Tuning a minibinder against LPS-assembly lipoprotein

The target was LPS-assembly lipoprotein from Hyphomonadaceae, or possibly one domain of it.

Target sequence: MKKFAGLILAASTLGLSACGFTPVYSTASNASEGSIQIAQIDGYSGHVLRRELLMLLRPGLPGVENGTLSVQYEEEVNDFAVLAAGQSARVNVTGSARYELTTSRGILRGTVESNVSSAPGDLAYDDITVRRDASARAAMEAAVLITEQLQLTSEDEGAYRPIRD

Starting minibinder: MEKEEKYRKNSEREAKQLLRILEKIKNPYLKAARERRILWKMQENPEFAREVKKLDPKLYYRLKKKRFYLSPRNFIYFLRRN

In silico complex, binder last:
């Protein structure tokens, strides 16, 4: 439990504030634009996730000359609390992503979980639009979390696993 | 009273943490994505919005001002591009 809670929150907090921001010269000098290739990710939400990752990782990652990122993404849509007349009170989307960045140094693996809630709409079109927007936001948040974890670990030799296994 | 105070303190801690993280981000794309997340949380949680206003009024009004000029969908799109 601490590991999963720490993974999501700690990656966001620790990676950005403590480890990801050394003096400018060390981090910027190691990154290479366009060095990260991103495999296709199935589905509409996967497409959104991949587009966001392409943007976020366009500057590259510190200490990575070439890398291939693959992501398996799943989402779960839940309707909260049914109100009078059968209307859903709120829509919740949970995105779960497992990622693997393969580099010449080895493999970086991790998981992230995003969670987005939205208020219900008054009309069917509003409900469909709200659900689609929540799904897209969950995917975009997952991309942010993946990028933050990778920026935290990309210069840490201890984080890499051997390619052979 | 006691419940409201605890709720406010939790929102204050979250706002402080997110604002500290935002200040340290050098990647402009990641910074914009985090500002978007802050705006979304402000829209969903009035107590969080009040705490952001108290801690960083310039950011608060900058994000609200951009929202005023754009529809919610266009504003999210605008943040991605900037």
């Amino acid at each position: 439990m601490k590991k999963f809670a720490g993974l999501i929150l700690a990656a966001s907090t620790l990676g950005l504030s403590a480890c990801g921001f050394t003096p400018v010269y060390s981090t910027a000098s190691n990154a290479s634009e366009g060095s990260i290739q991103i495999a296709q990710i199935d589905g509409y939400s996967g497409h959104v996730l991949r587009r966001e990752l392409l943007m976020l990782l366009r500057p590259g990652l510190p200490g990575v000359e070439n890398g291939t990122l693959s992501v398996q993404y799943e989402e779960e849509v839940n309707d909260f609390a049914v109100l009078a007349a059968g209307q859903s009170a709120r829509v919740n989307v949970t995105g779960s992503a497992r990622y693997e960045l393969t580099t010449s140094r080895g493999i970086l693996r991790g998981t992230v979980e995003s969670n987005v809630s939205s208020a219900p709409g008054d009309l069917a079109y509003d409900d469909i639009t709200v659900r689609r927007d929540a799904s897209a936001r969950a995917a975009m948040e997952a991309a942010v979390l993946i990028t933050e974890q990778l920026q935290l670990t990309s210069e840490d030799e201890g984080a890499y696993r051997p390619i052979r296994d | 009273m006691e419940k409201e105070e605890k709720y406010r303190k939790n929102s204050e801690r979250e706002a402080k943490q997110l604002l500290r993280i935002l200040e340290k981000i050098k990647n402009p794309y990641l910074k914009a994505a985090r500002e978007r997340r802050i705006l979304w949380k402000m829209q969903e949680n009035p107590e969080f919005a009040r705490e952001v206003k108290k801690l960083d009024p310039k950011l608060y009004y900058r994000l609200k001002k951009k929202r005023f000029y754009l529809s919610p969908r266009n504003f999210i799109y605008f943040l991605r591009r900037n």

All structures and outcomes here were computed rather than measured, so real binding may differ.

The first trial paired Ile21→His in the binder's helix 1 with Trp40→Asp in helix 2, and the result was expected to bind about as well as the starting design, which remained the reference. Trp40 had rested against the target's Arg137 and Met140, whereas aspartate only grazed Arg137. The binder shifted, and His21 formed a hydrogen bond to target Glu148, so a gain may have offset a loss.

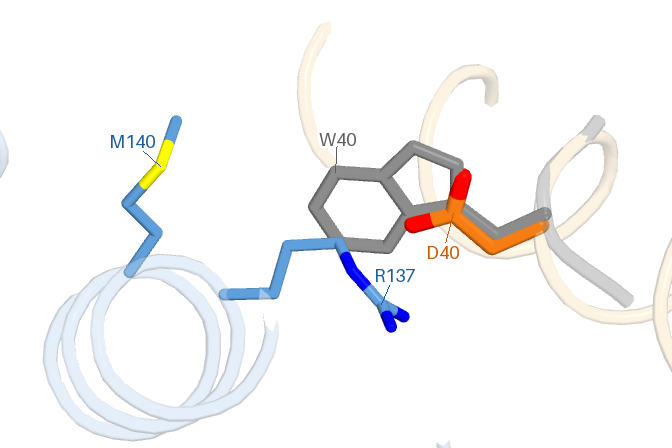
Trp40→Asp beside target Arg137 and Met140, with the old side chain gray, the new one orange and target residues blue. Throughout, dashed lines are the polar contacts of just the one model drawn; the discussion ignores those that don't recur across predictions.

Arg36→Tyr, in helix 2, was expected to make a weaker binder. Arginine had formed a salt bridge with target Glu52 while lying against Met140, and the variant could not be placed reliably. Losing the positive charge was a likely cause.

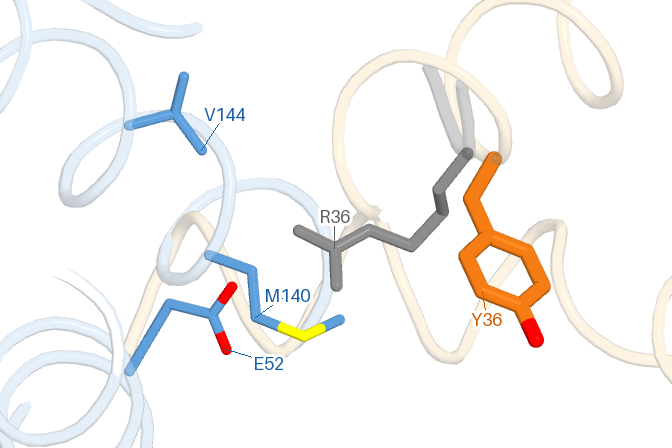
Arg36→Tyr laid onto the earlier pose, with target Glu52, Met140 and Val144.

With Arg80→Trp in helix 5, expected binding was essentially unchanged, and the swap was not kept. The pose moved, but neither side chain made lasting contact with the target.

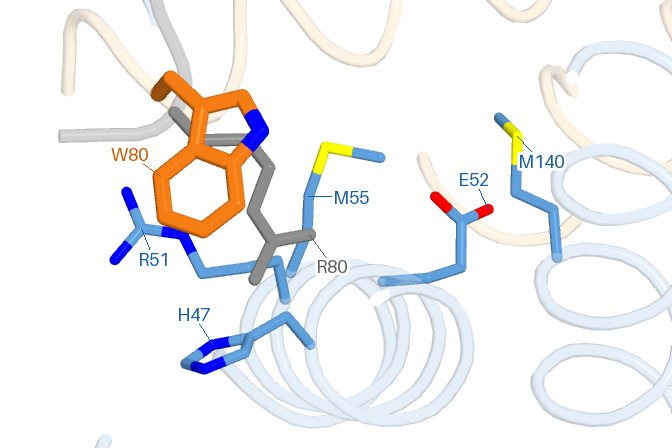
Arg80→Trp with target His47, Arg51, Glu52, Met55 and Met140.

Trp40→Ser came with Arg73→Gln in helix 5, and this design was expected to be a weaker binder. It had no dependable pose. Serine was probably too small to cover target Arg137 and Met140, and the possibly compensating His21 was absent. Arg73 had only brushed target Thr129, but its share of the loss could not be separated.

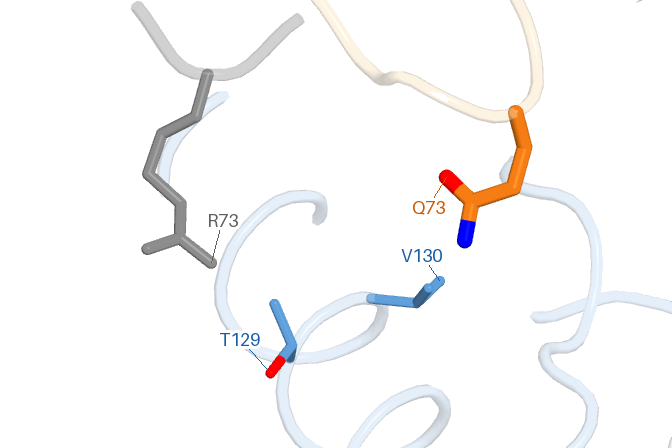
Arg73→Gln laid onto the earlier pose, with target Thr129 and Val130.

Gln43→Glu in helix 2 and Ile76→Asp in helix 5 together gave what was expected to be a stronger binder, and it became the reference. Neither old residue had engaged the target consistently. In a shifted pose, Glu43 formed a salt bridge with target Arg137, and Asp76 hydrogen-bonded to target Tyr44. Both new carboxylates had found suitable partners, so either could have contributed.

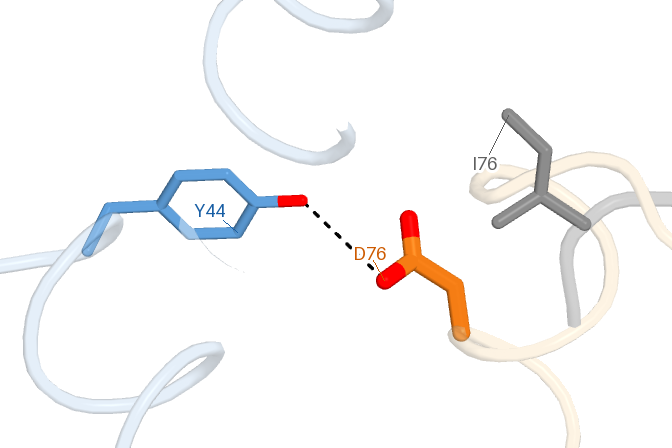
Ile76→Asp by target Tyr44, with the old binder laid onto the new pose.

The next trial combined Ala33→Ser and Arg37→Lys in helix 2, and a much weaker binder was expected. Ala33 had lightly touched target Glu52, Leu56 and Val144, while Arg37 had hydrogen-bonded to the backbone of target Asn115 and leaned on Glu141. The variant's position was uncertain. A hydroxyl may have suited the partly oily patch poorly, or lysine may have fallen short of the backbone.

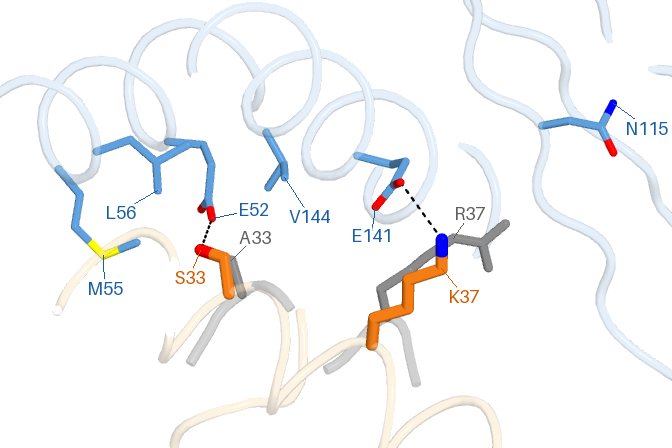
Ala33→Ser and Arg37→Lys among target Glu52, Leu56, Asn115, Glu141 and Val144.

Arg34→Lys, alone in helix 2, was expected to yield a stronger binder and was carried forward. Arginine had formed salt bridges with target Glu141 and Glu148. Lysine kept the Glu148 bridge and settled against that residue and Val144, suggesting that its slim hydrocarbon stem and charged tip suited this mixed surface. The pose also shifted, bringing binder Leu79 against target Tyr44.

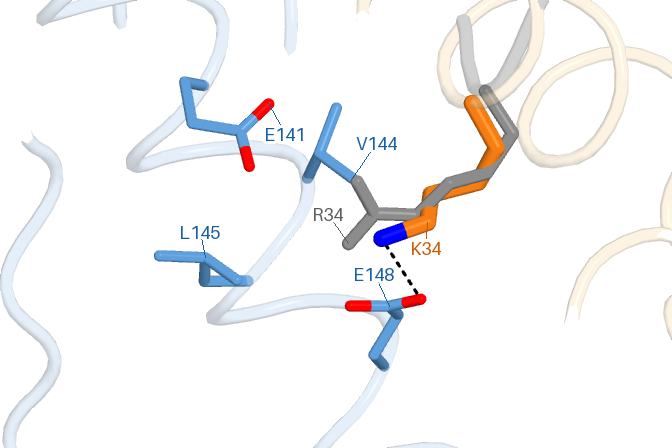
Arg34→Lys with target Glu141, Val144, Leu145 and Glu148.

A design with Asn27→Phe, in the loop before helix 2, and Ala33→Arg was expected to be a far weaker binder. Asn27 had hydrogen-bonded to the backbone of target Leu56, which a phenyl ring cannot do, and arginine may have been too large for alanine's place near target Val144. No trustworthy pose emerged to distinguish these explanations.

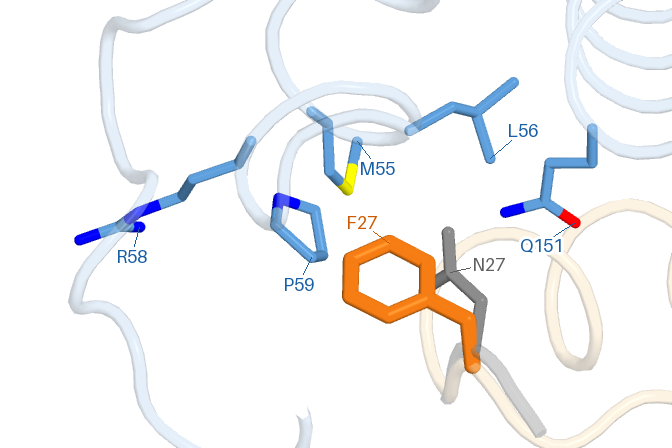
Asn27→Phe laid onto the earlier pose, near target Leu56, Pro59 and Gln151.

Asn27→Gln was then paired with Leu79→Glu in helix 5. The result was expected to be a stronger binder and took over as the reference. Glutamine kept the bond to the backbone of target Leu56 and, being longer, also rested on Gln151. Glu79 gave up leucine's contacts with target Tyr44 and Arg132. Elsewhere, binder Arg73 replaced binder Arg67 as the salt bridge partner of target Asp122, and binder Phe75 met target Met140. The gain could not be assigned to either swap alone.

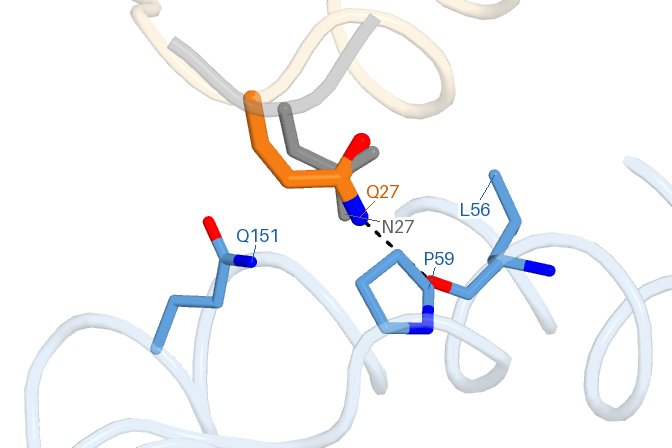
Asn27→Gln with target Leu56, Pro59 and Gln151.

Making Arg36→Ala and Glu44→Met together in helix 2 was expected to leave a much weaker binder, for which no reliable pose was found. Alanine could not reproduce arginine's contacts with target Glu52 and Met140, and methionine lacked the carboxylate that had hydrogen-bonded to the backbone of target Ser117. Either loss may have mattered.

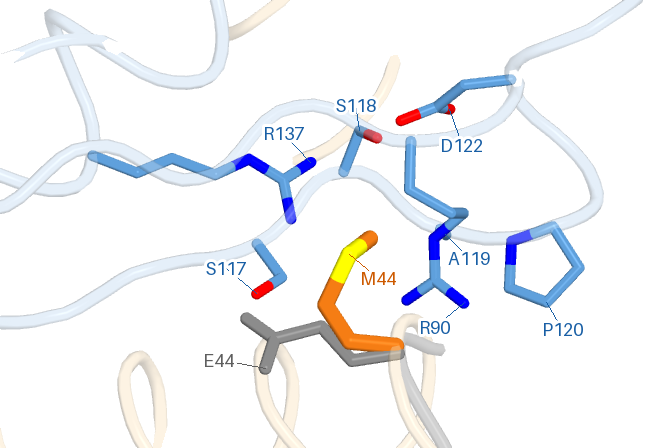
Glu44→Met laid onto the earlier pose, near target Arg90, Ser117, Pro120 and Arg137.

For Gln27→Asn with Arg37→Tyr, the expectation was a far weaker binder. Asn27 only skimmed target Leu56, Pro59 and Gln151, while Tyr37 stayed against target Glu141 without bonding to Asn115. The salt bridge from binder Glu43 to target Arg137 also disappeared, so the disturbance reached beyond the swapped positions.

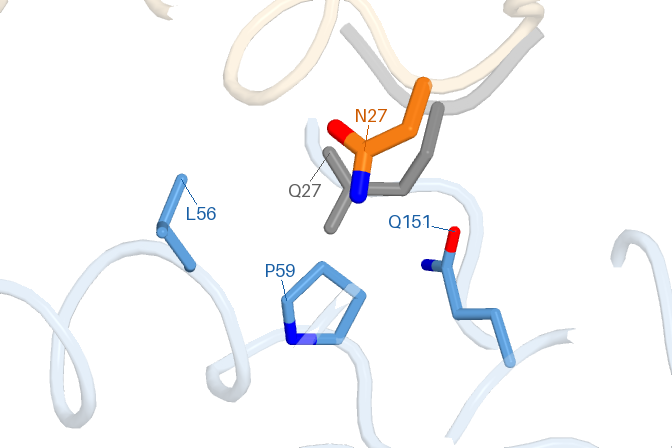
Gln27→Asn beside target Leu56, Pro59 and Gln151.

Arg37→Tyr by itself was also expected to be a much weaker binder, so that swap sufficed for a large loss. The ring again lay on target Glu141 but missed the Asn115 backbone. Binder Lys34 traded its contact with target Val144 for a bridge to Glu141, binder Leu30 picked up Val144, and binder Phe75 left target Met140. Arginine's reach and hydrogen bonding seemed to supply something that bulk could not.

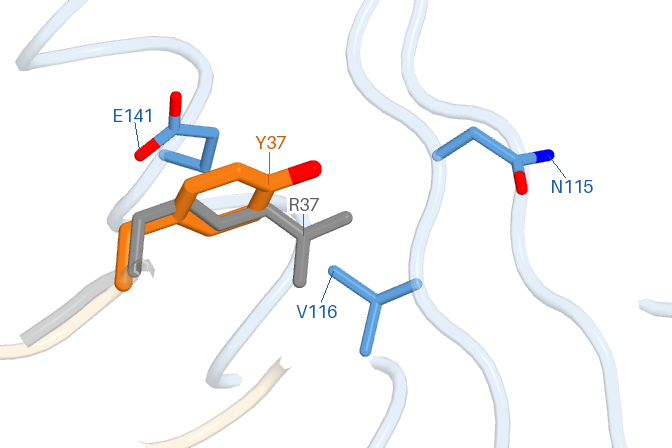
Arg37→Tyr with target Asn115, Val116 and Glu141.

Gln27→Asn combined with Trp40→Ile was expected to give a far weaker binder. Its placement was unresolved. Isoleucine probably covered target Arg137 and Met140 less well than the broad indole ring, but shortening the binder residue that met target Leu56 and Gln151 could also have been responsible.

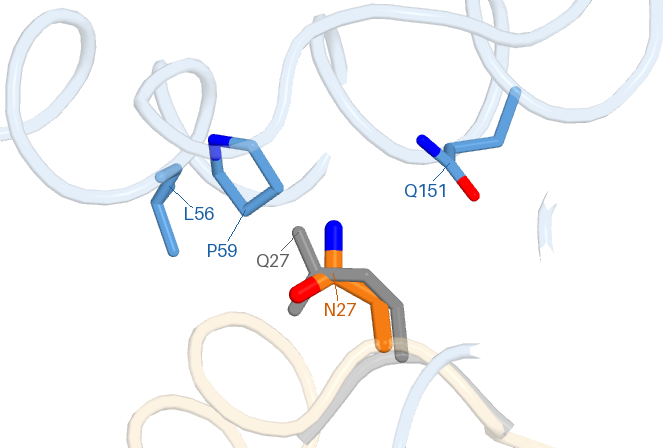
Gln27→Asn near target Leu56, Pro59 and Gln151.

Arg36→Lys and Arg73→Lys followed, and the variant was expected to be a much weaker binder. In the reference, Arg36 paired with target Glu52, while Arg73 bridged target Asp122 and Asp133 and lay against Tyr125. The lysines preserved the charge but produced no convincing pose, suggesting that at least one site depended on arginine's longer reach or flat, branched tip.

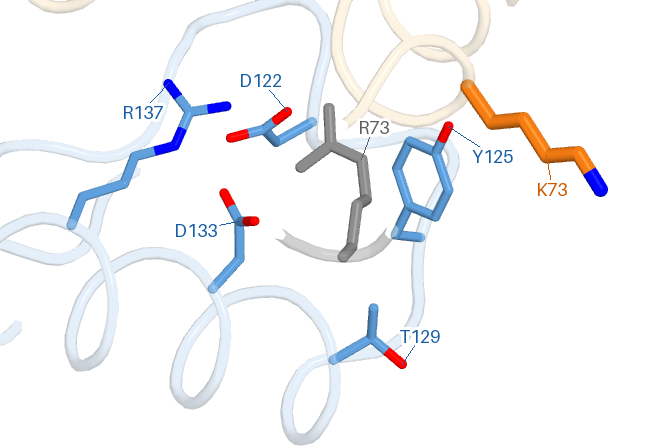
Arg73→Lys laid onto the earlier pose, near target Asp122, Tyr125 and Asp133.

With Gln27→Asn and Glu79→Val, a far weaker binder was expected. Asn27 held the bond to the backbone of target Leu56 but no longer rested on Gln151, and binder Arg73 lost a backbone hydrogen bond to target Asp133. Position 79 had no lasting contact either way. This hinted that glutamine's length mattered, although such modest changes did not fully explain the size of the drop.

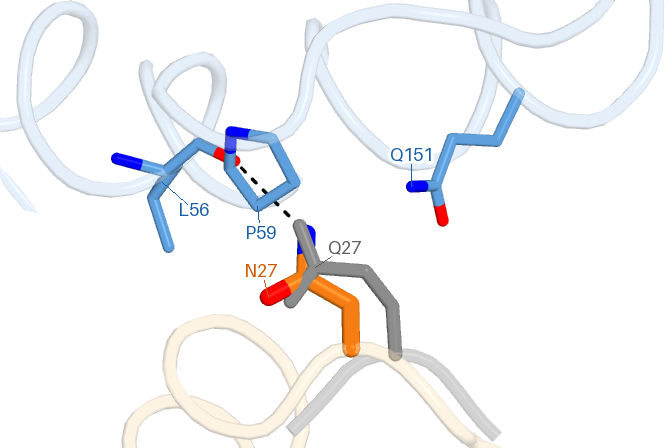
Gln27→Asn and the target's Leu56, Pro59 and Gln151.

Lys34→His was expected to make a weaker binder. Histidine offered target Glu148 a hydrogen bond in place of a salt bridge and lost the contact with Val144, as might happen with a shorter, mostly neutral side chain. Binder Arg37 and Lys41 gained bridges to target Glu141, but Arg37 let go of target Asn115, and packing against target Leu56 and Ala136 was reduced.

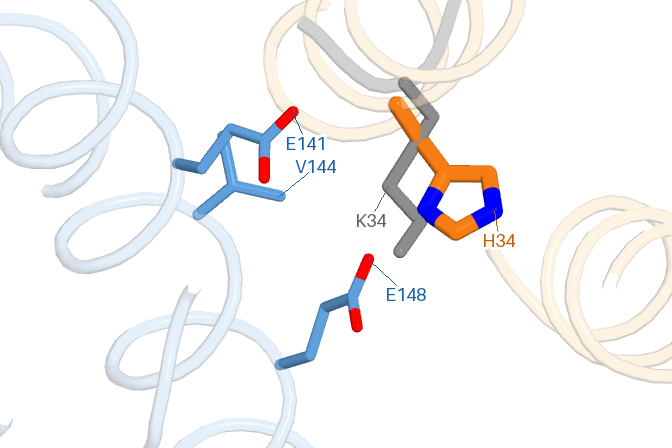
Lys34→His with target Glu141, Val144 and Glu148.

The swap Glu43→Gln produced what was expected to be a much weaker binder, with no well-defined pose. Glutamine has nearly the shape of glutamate but cannot form its salt bridge with target Arg137, so the negative charge appeared to be important in this reference.

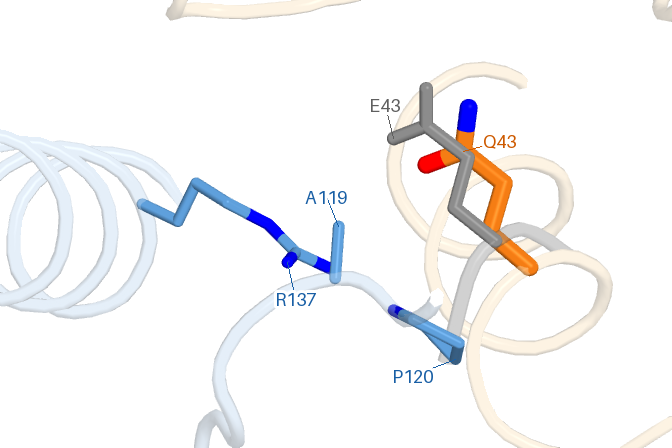
Glu43→Gln with target Ala119, Pro120 and Arg137.

After Tyr29→Val in helix 2, the design was expected to be about as strong a binder as the reference, which stayed in place. Tyrosine had covered target Leu56 and Pro59, whereas valine reached only Leu56, and binder Gln27 lost its bond to that residue's backbone. A smaller hydrophobic side chain apparently sufficed, and that hydrogen bond seemed dispensable here.

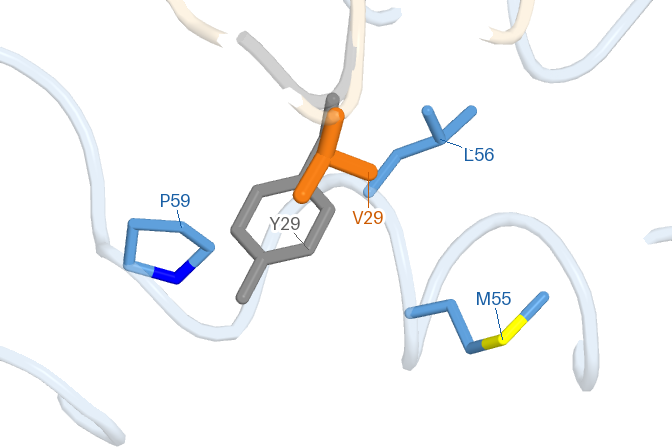
Tyr29→Val with target Met55, Leu56 and Pro59.

The best design overall came from the ninth trial and carried Asn27→Gln, Arg34→Lys, Gln43→Glu, Ile76→Asp and Leu79→Glu. It was expected to be a much stronger binder than the start, and its interface was predicted with confidence.

Final sequence: MEKEEKYRKNSEREAKQLLRILEKIKQPYLKAAKERRILWKMEENPEFAREVKKLDPKLYYRLKKKRFYLSPRNFDYFERRN

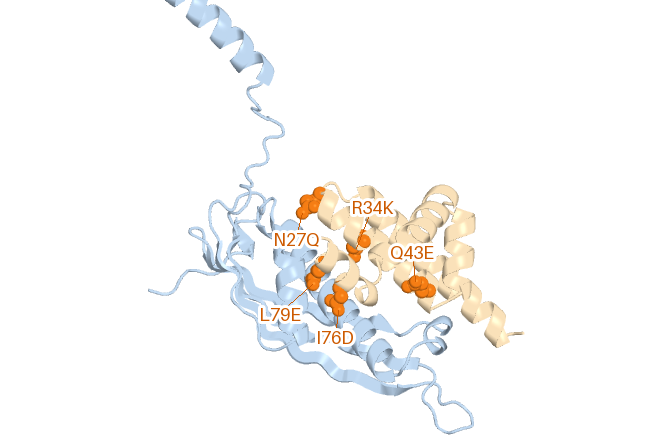
The whole final complex, with the target pale blue, the binder pale orange and side chains that differ from the start as orange spheres.

Against this target, the predictions favored a binder whose helix 2 matched the charges facing it. That meant Arg36 for target Glu52, Glu43 for target Arg137, and Arg37 lying along target Glu141 to reach the Asn115 backbone. At binder position 34, lysine did better than arginine or histidine against target Val144 and Glu148. Single swaps supported each of these choices.

Combined swaps suggested, less firmly, that the predictions also favored glutamine at binder position 27, a small alanine at 33, a hydrogen bond acceptor such as glutamate at 44, and arginine at 73 facing target Asp122 and Asp133. Binder Trp40, Pro72 and Phe75 gathered around target Met140, although Trp40 was replaceable in one early pairing and the other two were never varied. Binder positions 29 and 80 tolerated the swaps tried, and Asp76 and Glu79 were carried along without steady contacts in the final interface.

The predictions argued against tyrosine at binder positions 36 or 37 and against removing the charge at 34 or 43. They also favored checking even conservative swaps site by site, since lysine for arginine helped at 34 but featured in large predicted losses elsewhere.